What makes a small helical binder sit well on an ArsR-family regulator

The surface in question is a greasy groove on a DNA-binding transcriptional ArsR family regulator from Methylobacteriaceae. Leucines from the target's early helices line one side, and a later helix, running into a loop, forms the other. Charged residues sit around the rim. The binder is a 70-residue miniprotein that offers two helices, called here the first and the second, to this groove.

The target's sequence: MLNESETLGILIALAQESRLRILRLLLRELPAGLPAGRIAETLGCTPSTLSFHLGHLERVGLVHSRRRAQSIIYAANPETLSGLIGFLSQDCCGGVPESCLPVVPAPAACGPPQELVEG

The binder's starting sequence: MKINKEFKEKVAEQLVRIYKRLLKRMEKEGRDTEEAREELFKEFVYIFIIVLDLIDFYFNAMKKRKKKNG

Here is the predicted structure of the unmutated complex.
Amino acid sequence: MLNESETLGILIALAQESRLRILRLLLRELPAGLPAGRIAETLGCTPSTLSFHLGHLERVGLVHSRRRAQSIIYAANPETLSGLIGFLSQDCCGGVPESCLPVVPAPAACGPPQELVEG
Amino acid sequence: MKINKEFKEKVAEQLVRIYKRLLKRMEKEGRDTEEAREELFKEFVYIFIIVLDLIDFYFNAMKKRKKKNG
């Protein structure tokens, strides 16, 4: 379960048009992701601008990268998004009132995200 | 979670709560200038729009995962 600080970092990362466009593209390309060059072509941004934004998204856990031969492949992390949405859809962690009451003792440790509604 | 309105209302309430906490922190840190408050407000209006739109993307993507698991 994300804590408030992690949630804030993710929200700030999403509050930029280019980063949002990158994330939406990569969500459509789950699970394989895309090479950075394909992302740049699709969105029409320079490689340096793309690299800057991908770095930010990776720092907050919204995307990850892996090396594939001579390419770097970026893919979205759906678990980070489910954690964000879980945090935002509840007043506190896990749906257990006492867990939310101690906001300090890392209610971030309130139940793992697998309790998220997938209905 | 098929009830988008009720779910989005909960999300909106939590976003407002976060926004108010950031305003209080800004005030406590002595950074609550008119310009800083305006910038935060603009960022959160944008965040509201993004999060509500992203909820639809997320649930659509999770439908595909649920189909594979079910």

Everything below, structures and outcomes alike, is computed rather than measured: the verdicts are a model's judgement of the interface, not evidence from the bench. In each round, one or more edits are made to the working design, the best version so far, and the result is compared with it. For the starting binder the model offers no pose it trusts, so its contacts cannot be described.

Does V11Q + R21G + Y58W give this binder better affinity for the target than the working design has? No, poorer affinity is predicted, and the starting binder remains the working design. Val11 and Arg21 lie on the first helix, Tyr58 on the second. Neither version has a trustworthy pose, so no contact explains the drop, and three edits made together cannot be told apart.

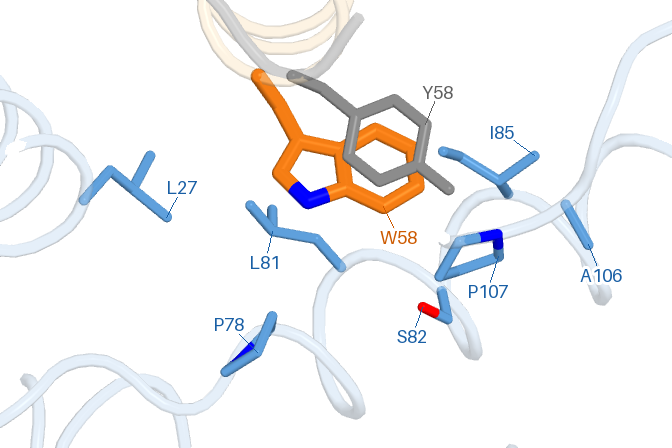
Close-up of Y58W, with the old side chain in gray, the new one in orange and target residues including Pro78, Leu81 and Ile85 in blue. Dashes in these pictures mark polar contacts in a single prediction; the text goes by what most predictions agree on, which may be fewer bonds.

Might the R21N + F57E variant be expected to bind the target more poorly? No; it is predicted to bind better, and it becomes the working design. A pose now emerges. On the first helix, the binder's Asn21 hydrogen-bonds to the target's Glu4. On the second, Glu57 packs against the target's Arg24 and forms a salt bridge with it. Opposite charges plausibly suit this spot better than phenylalanine's ring, though the two edits share the credit.

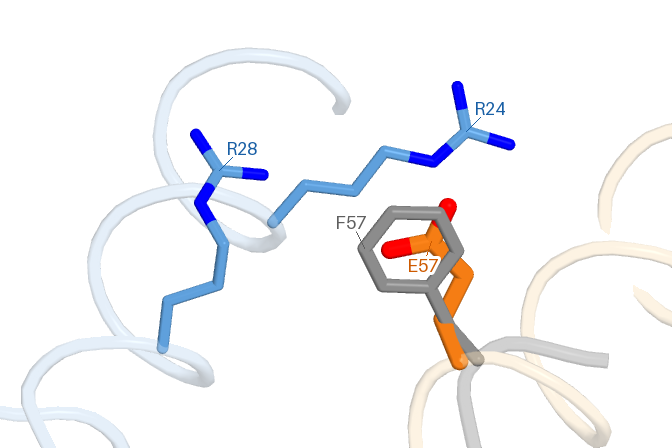
Close-up of F57E beside the target's Arg24 and Arg28.

Suppose V51Y were introduced into the binder. What would happen to its binding? It would probably weaken a great deal, by the model's prediction, so the working design stands. Val51, on the second helix, makes only light contact with the target's Leu11 and Leu88. With tyrosine there, the trusted pose is gone. A likely reason is size: a bulky ring may not fit where a small valine does.

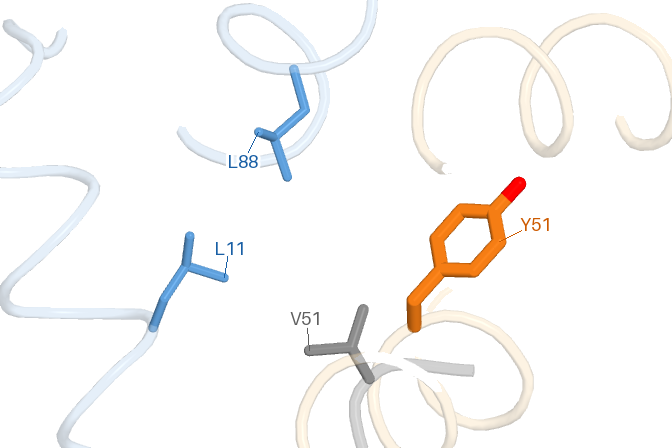
Close-up of V51Y near the target's Leu11 and Leu88.

Tell me plainly whether K2A + E57Q helps or harms the binder's binding. It harms it, on the model's prediction, and neither edit is kept. Lys2, in the loop before the first helix, has no lasting contact with the target to lose. Glu57 has its salt bridge with the target's Arg24. Glutamine is similar in size but uncharged, so it cannot form that bridge, which may account for the loss. The pose is no longer trustworthy, and the paired edit leaves some doubt.

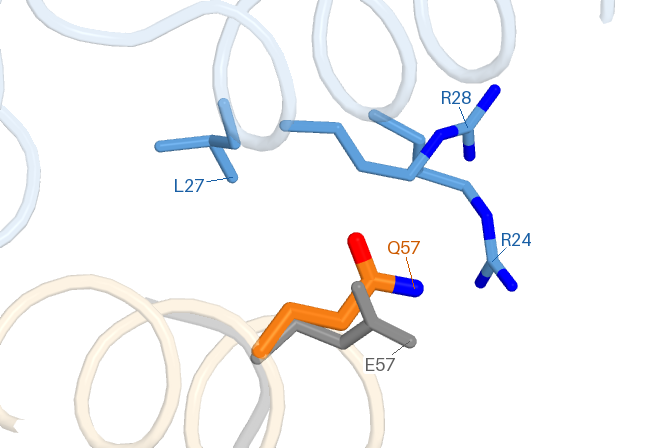
Close-up of E57Q near the target's Arg24, Leu27 and Arg28.

Does I18N give this binder better affinity for the target than the working design has? No, much poorer affinity is predicted, and Ile18 stays. This first-helix residue lightly touches a mostly greasy patch of the target: Thr7, Leu8, Leu11, Phe87 and Leu88, with Glu4 alongside. With asparagine, no dependable pose remains. The probable reason is polarity, since an amide is a poor match for so many nonpolar neighbors.

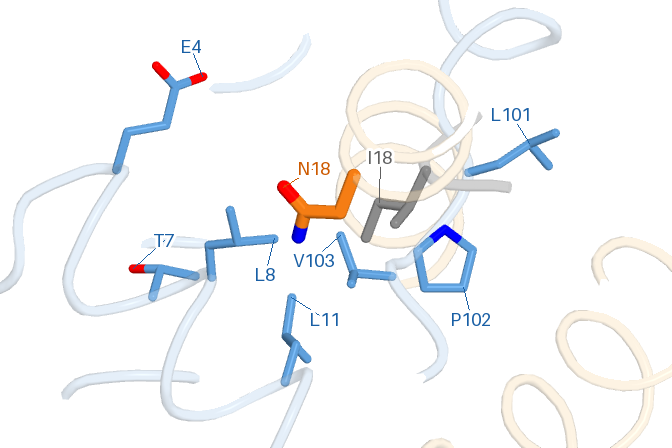
Close-up of I18N among target residues including Glu4, Thr7, Leu8 and Leu11.

Might the V11Q variant be expected to bind the target more poorly? Yes, poorer binding is predicted, and Val11 is retained. It sits on the first helix, against the target's Leu88 and Ser89. Glutamine leaves the model without a reliable pose. Here the edit stands alone, so the drop belongs to it; a polar side chain probably gives up the nonpolar contact that valine makes with Leu88.

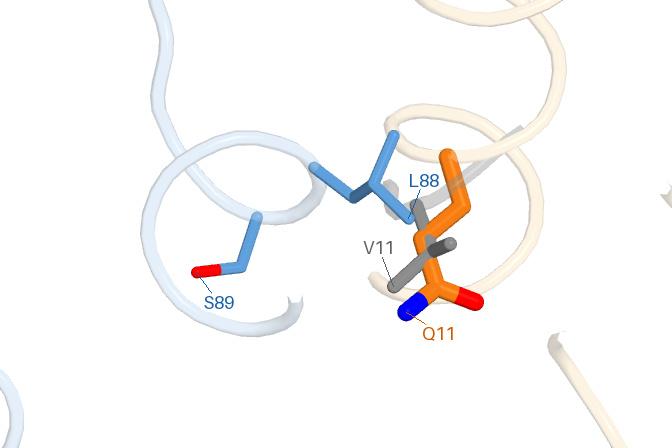
Close-up of V11Q near the target's Leu88 and Ser89.

Suppose Q14N were introduced into the binder. What would happen to its binding? It is predicted to improve, and the edit joins the working design. Gln14, on the first helix, rests against the target's Leu88. Asn14 keeps that contact and adds side-chain hydrogen bonds to the backbone of Leu88 and Gln90. Both residues carry an amide, so the shorter reach of asparagine seems to suit this spot. The binder also shifts, and its Arg17 gains a salt bridge with the target's Glu4.

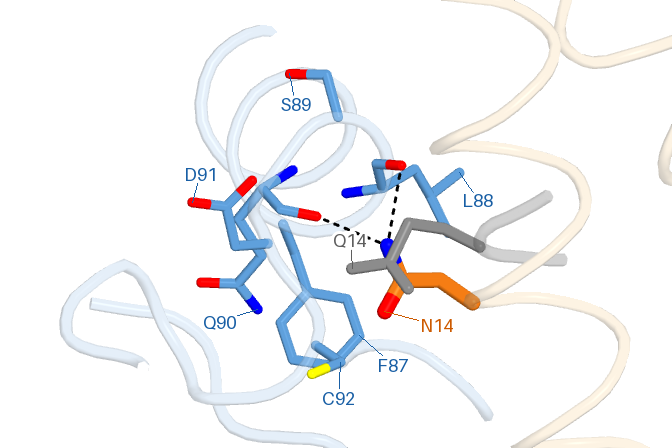
Close-up of Q14N beside the target's Leu88, Ser89 and Gln90.

Tell me plainly whether E57D + Y58L helps or harms the binder's binding. It harms it badly, the model predicts, and both edits are dropped. On the second helix, Glu57 pairs with the target's Arg24, while Tyr58 lies against Pro78, Leu81, Ser82 and Ile85. Afterwards there is no pose to rely on. Aspartate keeps the charge but is shorter, and leucine lacks tyrosine's broad ring; either change could be to blame, or both.

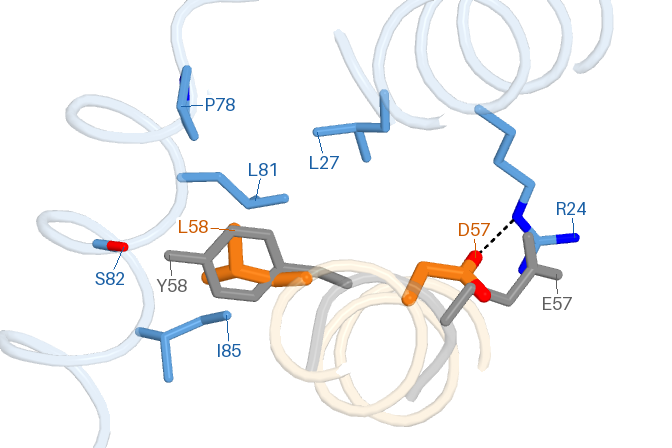
Close-up of Y58L and E57D near target residues including Arg24, Pro78, Leu81 and Ile85.

Does F7M + I47L + I50F give this binder better affinity for the target than the working design has? No, far poorer affinity is predicted, and the working design is unchanged. On the first helix, Met7 still meets the target's Ile85 but loses Ser89. On the second, Leu47 keeps Leu11 and Ala15 and adds Leu14, whereas Phe50 keeps Leu20 and loses Leu14. The binder shifts, and Arg17 loses its salt bridge with Glu4. Swapping one greasy residue for another can evidently disturb the fit, but which swap matters most is unclear.

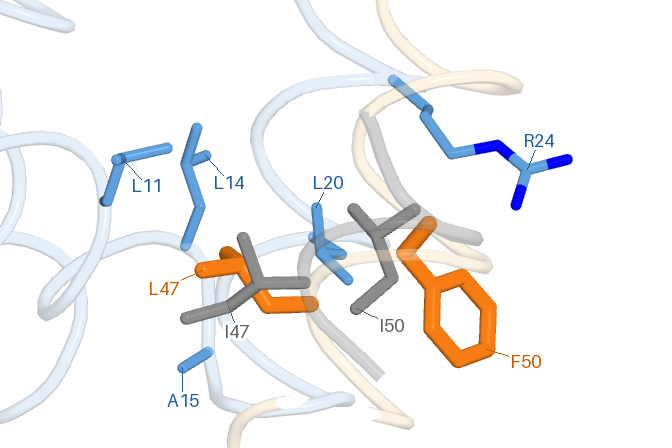
Close-up of I47L and I50F near target residues including Leu11, Leu14, Ala15 and Leu20.

Might the K10N + I18V + I50M variant be expected to bind the target more poorly? Yes, poorer binding is predicted, so none of the three is adopted. On the first helix, Lys10 has a salt bridge with the target's Asp91; Asn10 instead hydrogen-bonds to the backbone of Ser89. Val18 has only faint contact with Glu4, Leu8 and Phe87. On the second helix, Met50 keeps Leu14 and Leu20, just as Ile50 had them. The lost charge pairing is a reasonable suspect, though not an isolated one.

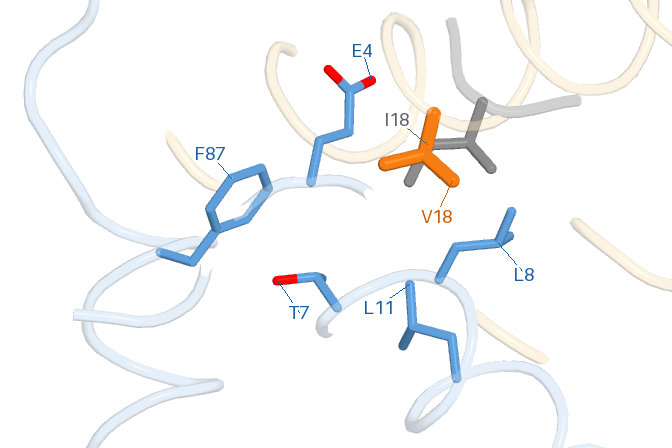
Close-up of I18V near target residues including Glu4, Leu8 and Phe87.

Suppose I18M + F48E were introduced into the binder. What would happen to its binding? It would likely improve, according to the prediction, and both edits are carried forward. Ile18 leans on the target's Glu4; Met18 reaches Thr7, Leu8 and Leu11 instead. Methionine's longer nonpolar chain probably helps it do so. Residue 48, on the second helix, has no steady contact with the target before or after, so its share of the gain cannot be read from the interface.

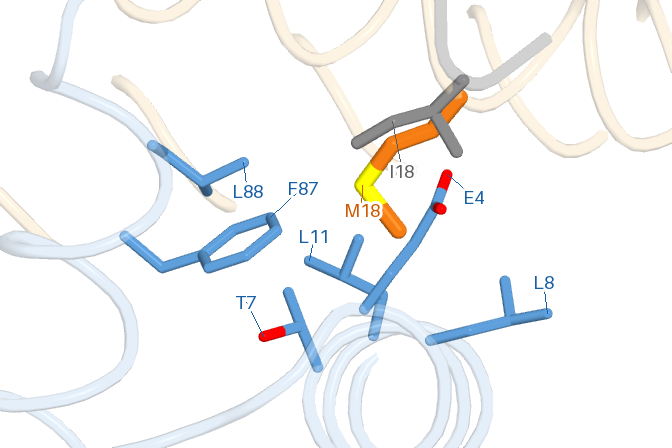
Close-up of I18M, with the old binder laid onto the new pose, near target residues including Thr7, Leu8 and Leu11.

Tell me plainly whether K10R + Y46K + A61I helps or harms the binder's binding. It helps, by the model's prediction, and all three edits enter the working design. On the first helix, Arg10 hydrogen-bonds to the backbone of the target's Ser89 and lies against Asp91. On the second, Lys46 replaces tyrosine's packing on Ala15 with a hydrogen bond to that residue's backbone, and Ile61 finds Leu27, where Ala61 had no steady partner. Ile61's extra nonpolar bulk plausibly contributes, but the three edits arrive together.

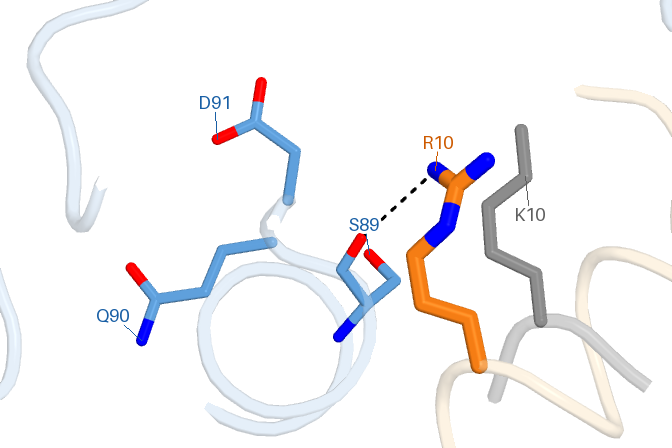
Close-up of K10R beside the target's Ser89, Gln90 and Asp91.

Does N4F + R65Y give this binder better affinity for the target than the working design has? No, poorer affinity is predicted, and both original residues stay. Residue 4, in the loop before the first helix, lacks steady target contact either way. Near the end of the second helix, Arg65 rests on the target's Leu30, while Tyr65 moves to Pro31. The binder shifts, and its Leu54 even gains Leu20. These contacts do not clearly explain the loss.

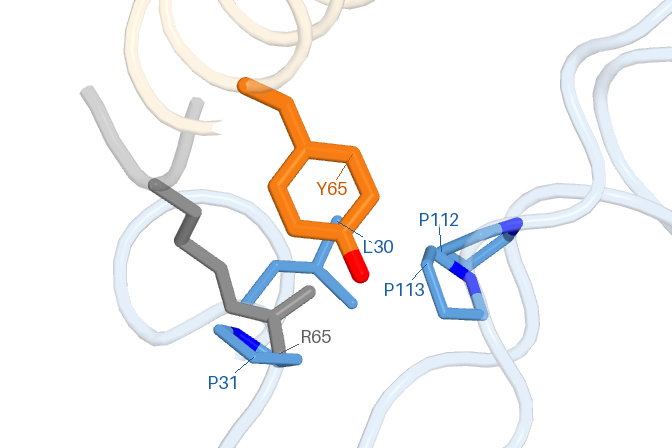
Close-up of R65Y near the target's Leu30 and Pro31.

Might the I47R + I61T variant be expected to bind the target more poorly? Yes, much poorer binding is predicted, and the two isoleucines remain. Both positions are on the second helix. Ile47 packs against the target's Leu11 and Ala15; Arg47 keeps Leu11 but trades Ala15 for Ile12. Thr61 has only slight contact with Leu27. Putting a charge into a greasy groove is a likely cost, though the smaller, more polar threonine may add to it.

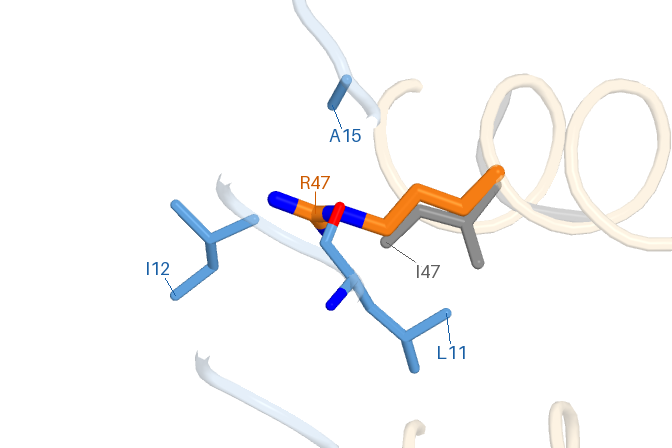
Close-up of I47R, with the old binder laid onto the new pose, near the target's Leu11, Ile12 and Ala15.

Suppose F7M + R65L were introduced into the binder. What would happen to its binding? Probably little change at all, the model predicts, so the working design is left as it is. Met7 keeps the target's Ile85 and gives up Ser89, while Leu65 stays on Leu30 just as Arg65 did. With the main nonpolar contacts preserved at both ends, a near tie is unsurprising.

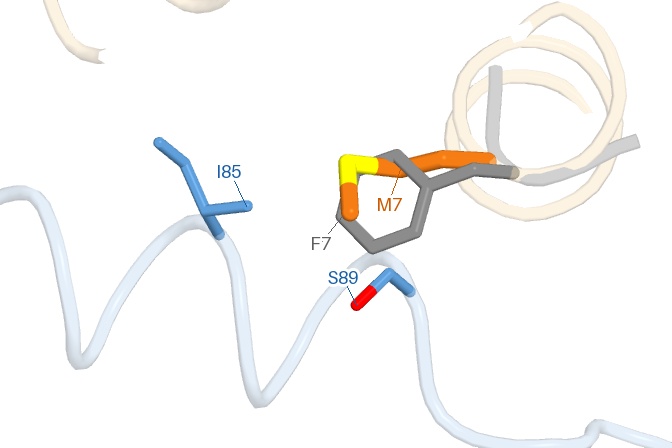
Close-up of F7M, with the old binder laid onto the new pose, near the target's Ile85 and Ser89.

Tell me plainly whether V16G helps or harms the binder's binding. Neither, really: the prediction is about level, and Val16 is kept. This first-helix residue has no steady contact with the target, which may be why losing its side chain costs so little. The binder does shift. Its Leu54 gains Leu20 and Leu23, while Leu15 loses Leu11 and Ile47 loses Ala15, so gains and losses may roughly cancel.

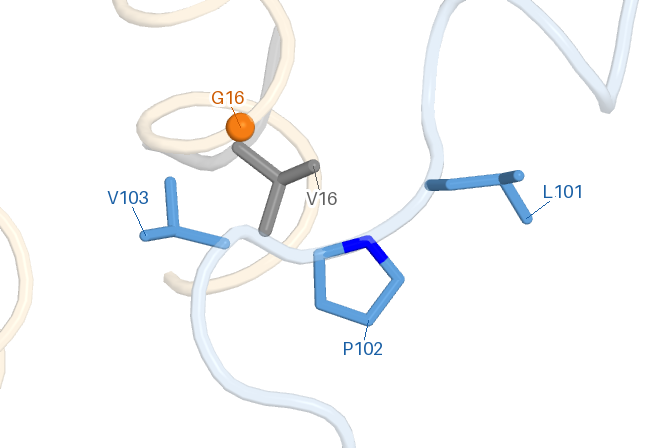
Close-up of V16G, with the old binder laid onto the new pose, near the target's Leu101, Pro102 and Val103.

Does N14V + F44Y + Y58W give this binder better affinity for the target than the working design has? No, far poorer affinity is predicted, and all three edits are discarded. On the first helix, Val14 still touches the target's Leu88 but cannot make asparagine's side-chain hydrogen bonds to the backbone of Leu88 and Gln90. On the second, Tyr44 loses Leu8, and Trp58 gives up Leu81 and Ser82 for Leu27 and Leu30. The lost hydrogen bonds are a sensible suspect, but the edits are not separated.

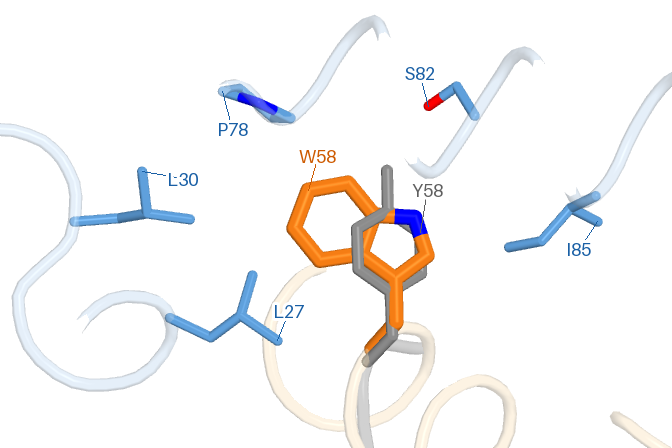
Close-up of Y58W, with the old binder laid onto the new pose, near target residues including Leu27, Leu30, Pro78 and Ile85.

Might the V51M variant be expected to bind the target more poorly? No; binding is predicted to be similar, and Val51 stays. Valine packs on the target's Leu88, and methionine adds Leu11 and Leu84. More contact brings no clear gain here. Still, methionine's slim, flexible chain seems to be accommodated where tyrosine's rigid ring was not.

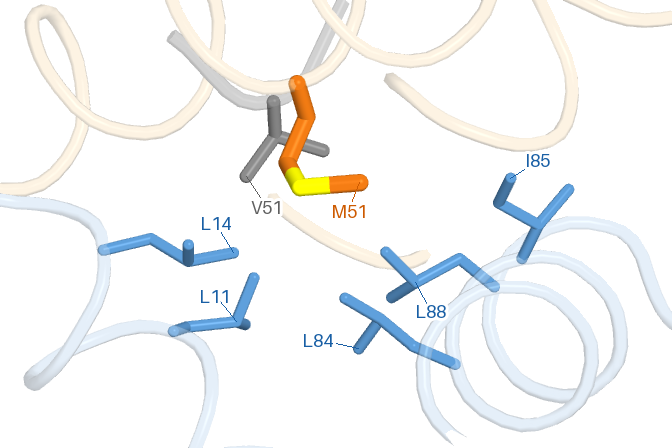
Close-up of V51M near target residues including Leu11, Leu84 and Leu88.

Suppose L22A + I47V + E57Y were introduced into the binder. What would happen to its binding? Probably little change, on the model's prediction, and the working design is not replaced. On the first helix, Ala22 loses the target's Leu8. On the second, Val47 keeps Leu11 but not Ala15, and Tyr57 swaps the salt bridge for a hydrogen bond to the backbone of Arg24, while packing on Arg24 and Leu27. Those new contacts may offset the losses.

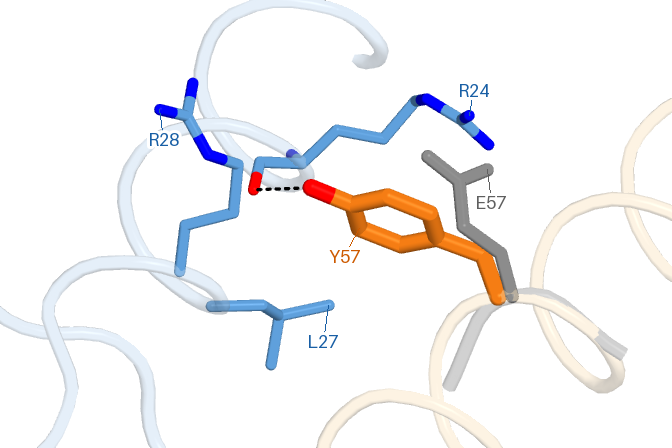
Close-up of E57Y, with the old binder laid onto the new pose, near the target's Arg24, Leu27 and Arg28.

The best design overall is therefore the one that took up K10R + Y46K + A61I, on top of R21N + F57E, Q14N and I18M + F48E. It is predicted to bind far better than the starting binder, and the model is confident of its interface.

The best design's sequence: MKINKEFKERVAENLVRMYKNLLKRMEKEGRDTEEAREELFKEFVKIEIIVLDLIDEYFNIMKKRKKKNG

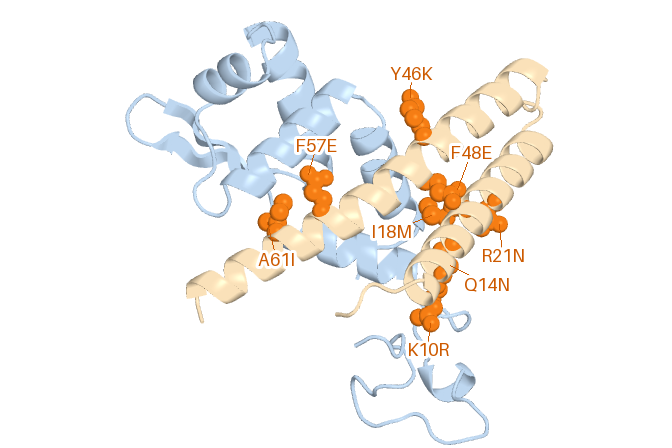
The whole final complex, with the target in pale blue, the binder in pale orange and the side chains that differ from the start as orange spheres.

What, then, does this target want from a binder? The predictions favor a nonpolar core with a few well-placed polar contacts around it. On the first helix, position 11 should stay nonpolar against Leu88, since glutamine alone lowers the prediction. Position 14 favors asparagine, which reaches the backbone of Leu88 and Gln90. Position 18 wants a nonpolar chain: asparagine alone is very costly there, and methionine does well, though it came with F48E. Position 10 appears to suit arginine, near Ser89 and Asp91, but that edit too had company.

On the second helix, positions 47, 50 and 61 face the target's leucines and seem to call for nonpolar side chains; arginine at 47 and threonine at 61 appear only in a heavily losing pair. Position 51 accepts valine or methionine but not tyrosine. Position 57 favors glutamate facing Arg24, although tyrosine held level in a mixed round. Tyrosine at 58 spans Pro78, Leu81, Ser82 and Ile85, and every round that replaced it lost ground, always with other edits present.

The things to avoid, then, are polar or charged groups buried among the leucines, a bulky ring at 51, and the assumption that more contacts must mean stronger predicted binding.